A nanobody against a DUF995 domain-containing protein

The surface covered by this nanobody was a largely hydrophobic patch on a DUF995 domain-containing protein. Strands supplied a tyrosine, isoleucines and a cysteine, while a neighbouring loop presented a phenylalanine and prolines.

Target sequence: MKRRYLTMILVLPGHALAEKQLSPGEFEELVSGKTLYFEQNGSPYGAERYRYGRQSTWQYTDGSCVEGQWYAIEDTICFIYENSPFSPQCWIFTNRDGDYFARTVGTQEGAASELIVSREDNEPLDCPGPDLGV

Starting nanobody: QVQLQESGGGVVGPGGSLRLACAFSGRTSGILVVAWFRQTPGEERDFVAAITRAFGITSYGDFVEGRFTITRDNAKNTVNLQMNFLKPEDTADYYCAASVVESGGPRYDYWGQGTQVTVSS

Backbone model:
């Protein structure tokens, strides 16, 4: 004799790891006060320095930087950058076996465009010039 | 998934004022940017103003010249366009539009039906 009360277990479609996507709180813990370095397909993609007040700085692979801010919509993390404030970039951050990944909304897990956080530190970015804050 | 409805259009004399409102309903939590456009028959749409849902960052078309102000009320799910010092050239259908999390950039996937503004002498 057994009962099945497993019907109340929310299993998200497609996988056993229903809680792989980071909540906004988990994301904030991951990034707070840190610099995260991203790779795409094993090549450097860019880096993001996270500062207090959900401020951030993005560094492109050519070394140039842009100021940004982030916020959450449900579990999605959106970034507004000063050079394109009316085109917010929204990302899904996930954890797979202790590795962190990011993909844009509307892309599939494991797609070629998916980013991996290849390393992190607490160092500021080495951005060119004193105009980083513009 | 998001519906937009404009209101506040009408007829006004030159130098007058109108306040347009854009109300959103449906899945409003995903809205990133709300913008106003205007169009006269036979012409391309002109950008009027935009505001981000987060942080309230604004931009205006050059022809606005400080006469219009876009504001948001996230609690009421509305965006407003205060239009002052109206000119005959401002006569047009005014549309609000929204980009959402799924839009993927500077793209407005949802549009209202428009509200007519007529500035007559």
């Amino acid at each position: 004799m057994k009962r099945r009360y497993l019907t109340m277990i929310l299993v998200l479609p497609g996988h056993a790891l229903a809680e792989k996507q980071l909540s906004p709180g988990e994301f904030e813990e991951l990034v707070s006060g840190k610099t995260l370095y991203f790779e795409q397909n094993g090549s450097p993609y860019g880096a993001e320095r996270y500062r207090y007040g959900r401020q951030s700085t993005w560094q492109y692979t050519d070394g140039s930087c842009v100021e940004g801010q982030w916020y959450a919509i449900e579990d999605t993390i959106c970034f507004i950058y000063e050079n394109s404030p009316f085109s917010p970039q929204c990302w899904i951050f996930t954890n797979r076996d202790g590795d962190y990944f990011a993909r844009t909304v509307g892309t599939q897990e494991g797609a070629a465009s998916e980013l991996i956080v290849s390393r992190e530190d607490n160092e500021p970015l080495d951005c060119p010039g004193p105009d980083l804050g513009v | 998934q998001v519906q937009l409805q404009e209101s506040g259009g009408g007829v006004v004399g030159p130098g007058g004022s109108l306040r347009l409102a854009c109300a959103f309903s449906g899945r409003t939590s995903g809205i990133l940017v709300v913008a106003w456009f205007r169009q006269t028959p036979g012409e391309e749409r002109d950008f009027v103003a935009a505001i981000t849902r987060a942080f309230g960052i604004t931009s205006y078309g050059d022809f606005v010249e400080g006469r219009f102000t876009i504001t948001r009320d996230n609690a009421k799910n509305t965006v407003n366009l205060q239009m002052n010092f109206l000119k005959p050239e401002d006569t047009a259908d005014y549309y609000c539009a929204a980009s959402v999390v799924e839009s993927g950039g500077p793209r407005y996937d949802y549009w209202g039906q428009g509200t007519q503004v007529t500035v007559s002498s």

All structures and binding outcomes here were computed predictions, and none was measured. Residues are numbered sequentially along each chain, without an antibody numbering scheme.

At the start, the nanobody's CDR1 loop laid Leu32 against target Pro88 and Cys90, and Val33 against Phe86 and Pro88. In CDR2, Ala50, Thr52 and Ser59 gathered around target Phe86, Ala54 and Phe55 met Tyr71, and Ile57 met Pro85. In CDR3, Val101 reached target Ile73, Cys90 and Val105, and Pro106 touched Ser87. Each candidate was a change to the nanobody, compared with the parent sequence, meaning the best design up to that point.

1. Per the model, Ala54Val probably impaired recognition of the target severely. Alanine had rested against target Tyr71, but with valine the nanobody could not be placed reliably. The space beside that ring may have suited a methyl group and little more. Alanine stayed.

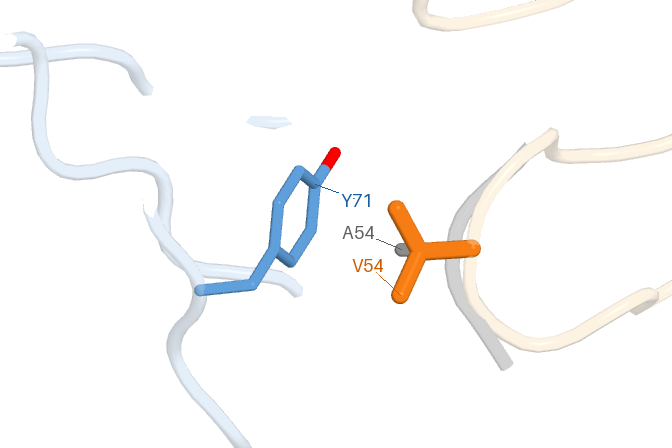
Ala54Val beside target Tyr71, with the old side chain in gray, the new one in orange and the target in blue. Only one of the repeated predictions is pictured each time, with dashes for its possible hydrogen bonds; the text follows the consensus of the predictions, so the two can differ.

2. The Phe55Glu variant was predicted to bind the target far worse. Phenylalanine had lain across target Gln69, Tyr71 and Ile80, and the glutamate candidate yielded no trustworthy complex. Trading a broad nonpolar ring for a charge that prefers water plausibly undid that packing, and the change was dropped.

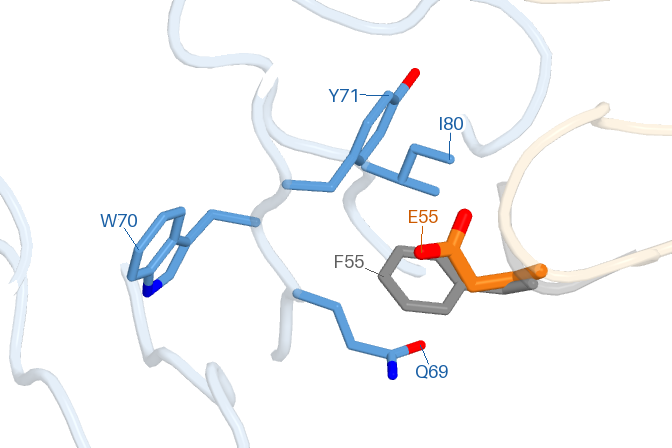
Phe55Glu overlaid on the parent's pose, with target Gln69, Trp70, Tyr71 and Ile80.

3. After Leu32Arg, the binder was expected to hold on to the target much more loosely than the parent sequence did. Leucine had nestled against target Pro88 and Cys90, whereas the binding arrangement with arginine was uncertain. A long, charged side chain presumably matched neither the shape nor the chemistry of this spot. Leucine remained.

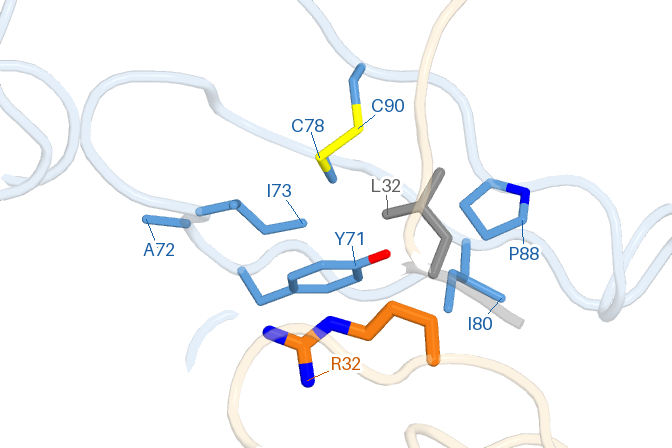
Leu32Arg among target residues including Ile73, Cys78, Pro88 and Cys90.

4. According to the model, Leu32Trp probably did great harm to recognition of the target. No dependable structure emerged to show what replaced leucine's contacts with target Pro88 and Cys90. Tryptophan is also hydrophobic, so its large, rigid rings were the likelier problem. The candidate was set aside.

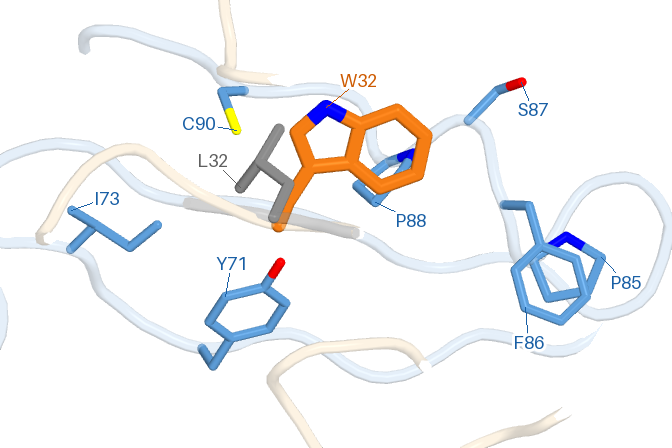
Leu32Trp superimposed on the parent's pose, near target residues including Tyr71, Phe86, Pro88 and Cys90.

5. The Leu32Ile variant bound the target worse in the prediction and was not kept. The loss was less severe than with arginine or tryptophan, but the nanobody's placement was again unclear. Isoleucine has leucine's size and branches closer to the backbone, which suggested that the fit against target Pro88 and Cys90 depended on precise shape.

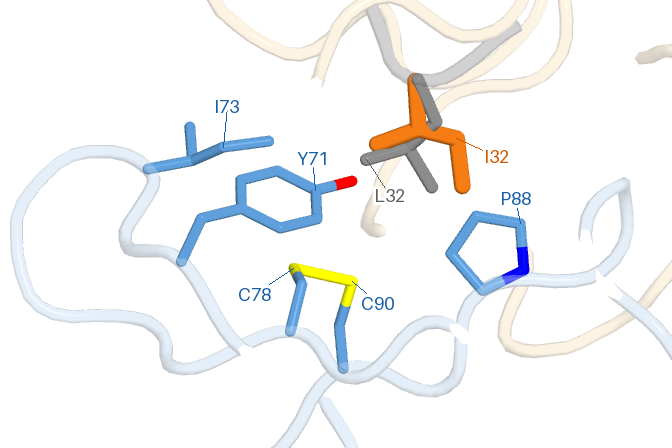
Leu32Ile with target Tyr71, Ile73, Cys78, Pro88 and Cys90.

6. After Ser59Val, the binder's modelled grip on the target was far looser than that of the parent sequence. Serine had sat against target Phe86, and the valine candidate found no convincing way to dock. Although a nonpolar group can suit an aromatic neighbour, the branched side chain may have crowded this one. The change was discarded.

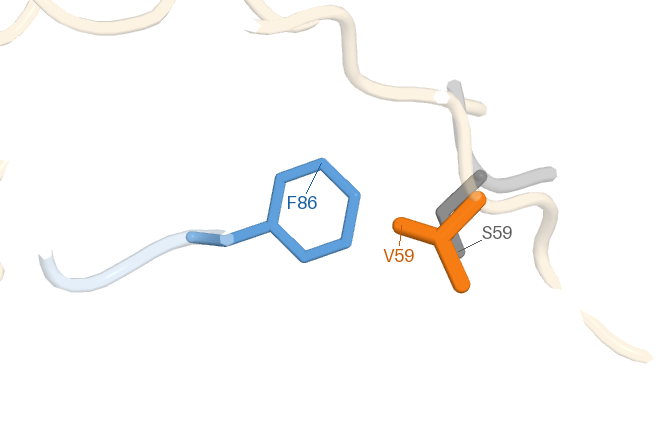
Ser59Val next to target Phe86.

7. Per the model, Arg107Glu probably enhanced recognition of the target. Neither residue at this CDR3 position made lasting contact with the target, so the contacts did not explain the gain. The target sequence is rich in acidic residues, which also made simple overall charge attraction an unlikely reason. This candidate became the parent sequence.

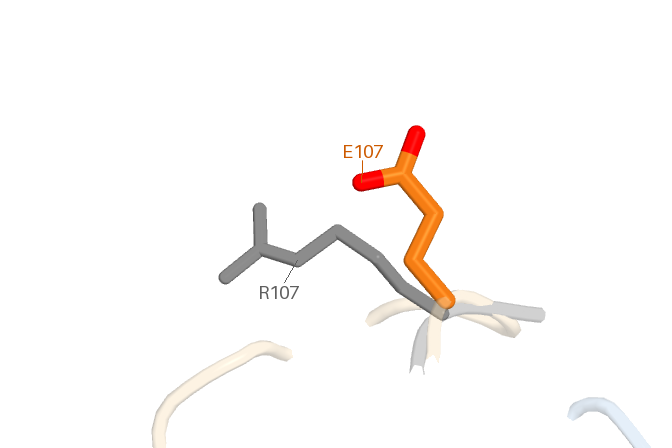
Arg107Glu, with no target residue near enough to be drawn.

8. The Gly30His variant was predicted to bind the target better. In CDR1, glycine had only grazed target Ile73, while histidine settled against it and formed a hydrogen bond to target Glu74. The nanobody's Arg27 also gained a salt bridge to Glu74. Adding a polar ring seemed to extend the interface to the acidic edge of the patch, and His30 was carried forward with Glu107.

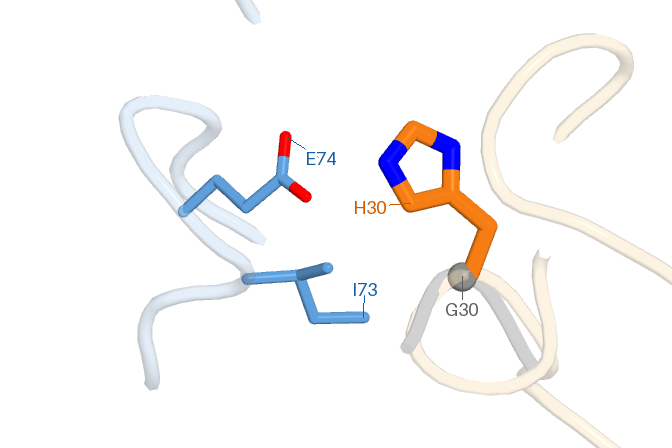
Gly30His alongside target Ile73 and Glu74.

9. After Phe55Leu, the binder was computed to hold the target more loosely than the parent sequence did. Leucine preserved the contacts with target Gln69 and Ile80 but lost Tyr71. Taken with the larger setback from glutamate, this suggested that a nonpolar side chain did part of the job and the ring's reach did the rest. Phenylalanine was retained.

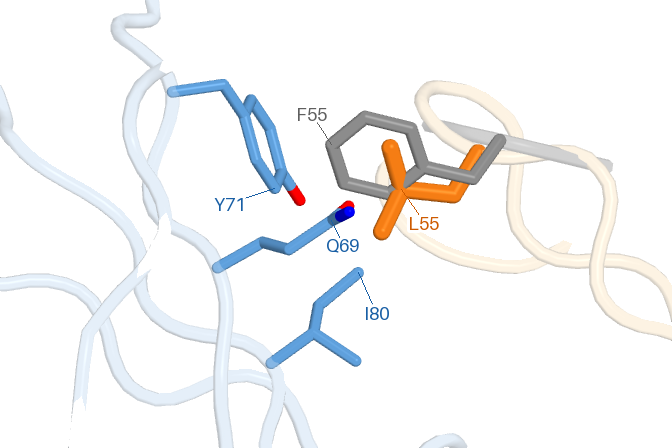
Phe55Leu with target Gln69, Tyr71 and Ile80.

10. In the model, Glu102Ser probably weakened recognition of the target sharply. Glutamate and serine alike only brushed target Val105 from this CDR3 position, leaving the large loss unexplained by the contacts. An influence on the loop's shape was possible but speculative. Glutamate stayed.

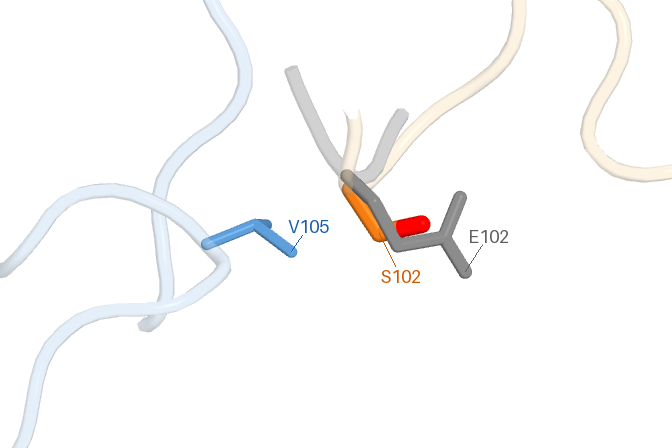
Glu102Ser near target Val105.

11. The Leu32Lys variant was expected to bind the target far worse and was rejected. Leucine's packing against target Pro88 and Cys90 gave way to a complex too uncertain to interpret. Lysine's flexibility evidently offered no rescue, consistent with a site that favored both leucine's shape and its lack of charge.

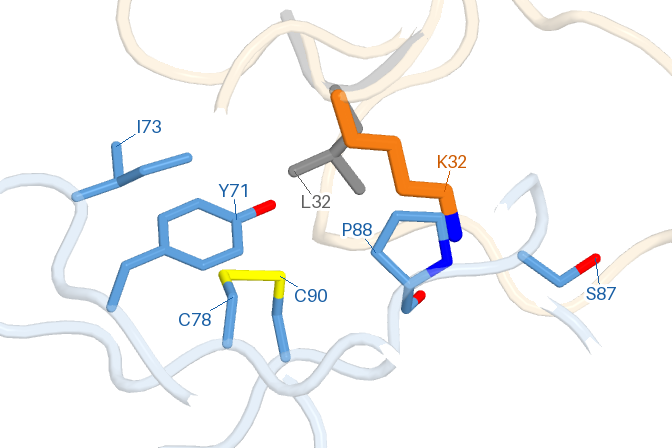
Leu32Lys laid over the parent's pose, with target residues including Ile73, Ser87, Pro88 and Cys90.

12. After Ala54Ser, the binder's predicted hold on the target was much weaker than that of the parent sequence. Serine still touched target Tyr71, as alanine had, so the loss was not simply a missing contact. Its hydroxyl may have been costly to bury or slightly too bulky for a spot that had also disfavored valine. Alanine was kept.

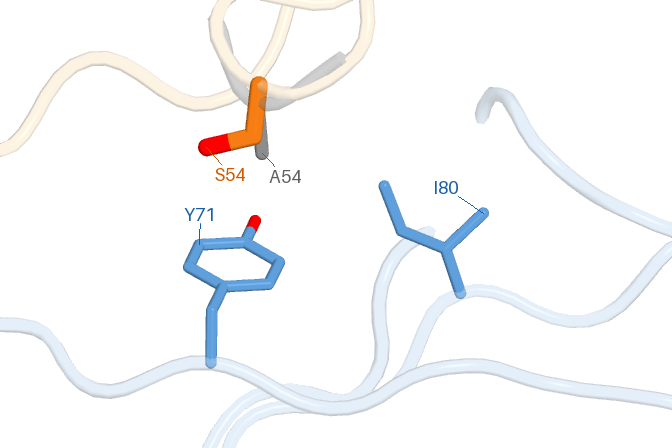
Ala54Ser beside target Tyr71 and Ile80.

13. Per the model, Ser59Gly probably improved recognition of the target. Serine had pressed against target Phe86, whereas glycine hardly reached it. Given the poor result with valine, a reasonable inference was that the ring benefited from more room, though added backbone freedom in CDR2 could also have helped. Gly59 joined His30 and Glu107 in the parent sequence.

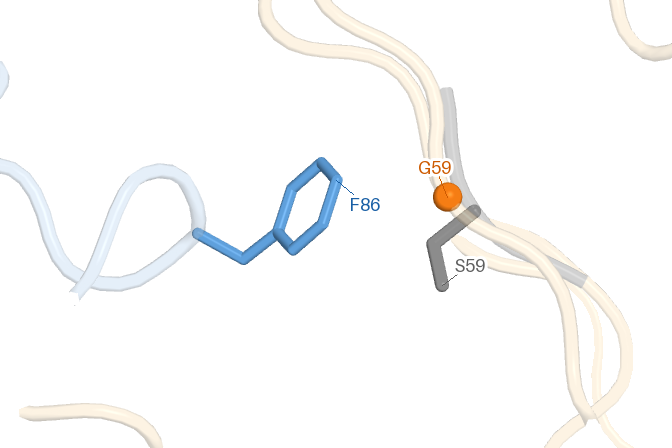
Ser59Gly next to target Phe86.

14. The Gly104Ser variant was predicted to bind the target about as well as the parent sequence. Neither residue engaged the target consistently from this part of CDR3. Elsewhere, nanobody His30 stopped packing against target Glu74, as did nanobody Ile57 against target Pro85, without an evident net cost. With no clear gain, the change was left out.

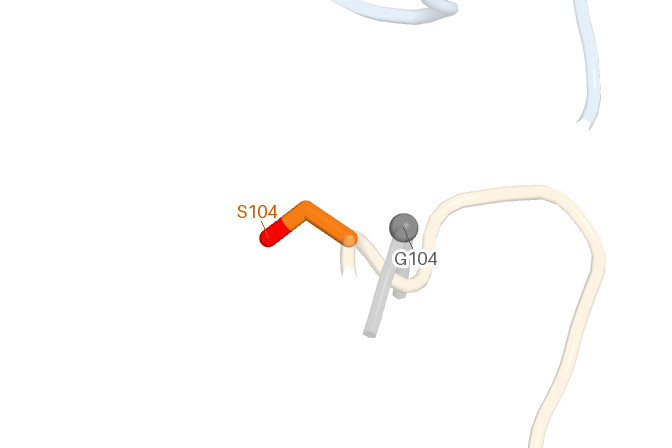
Gly104Ser, with no target residue close enough to appear.

15. After Ala50Leu, the binder was expected to grip the target far more loosely than the parent sequence did. Alanine's methyl group had tucked against target Phe86, and no reliable arrangement was found with leucine. The larger side chain likely took up space that the ring needed. Alanine remained.

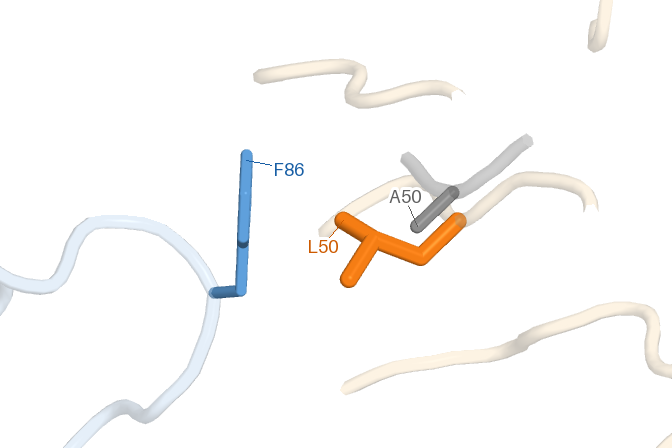
Ala50Leu beside target Phe86.

The best design overall was Gly30His+Ser59Gly+Arg107Glu. It was predicted to bind far better than the starting nanobody, and its interface was modelled with confidence.

Final sequence: QVQLQESGGGVVGPGGSLRLACAFSGRTSHILVVAWFRQTPGEERDFVAAITRAFGITGYGDFVEGRFTITRDNAKNTVNLQMNFLKPEDTADYYCAASVVESGGPEYDYWGQGTQVTVSS

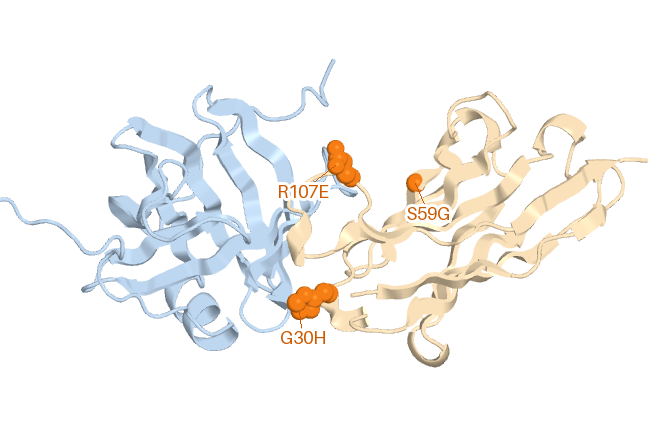
The whole final complex, with the target in pale blue, the nanobody in pale orange and the side chains changed by Gly30His+Ser59Gly+Arg107Glu as orange spheres.

For this target, the predictions favored a closely fitted hydrophobic core with a polar edge. On the binder, that meant leucine at 32 against target Pro88 and Cys90, and phenylalanine at 55 across target Gln69, Tyr71 and Ile80. Very small residues did best beside the target's aromatic rings: alanine at 54 by Tyr71, and alanine at 50 and glycine at 59 by Phe86. At the edge, histidine at 30 offered a hydrogen bond to target Glu74. The binder's Val33, Thr52, Ile57 and Val101 completed the interface but were never varied.

The predictions also preferred glutamate at binder positions 102 and 107, for reasons the contacts did not reveal. They argued against charge at 32 or 55, even a modest change of shape at 32, a hydroxyl at 54, and added bulk at 50, 54 or 59.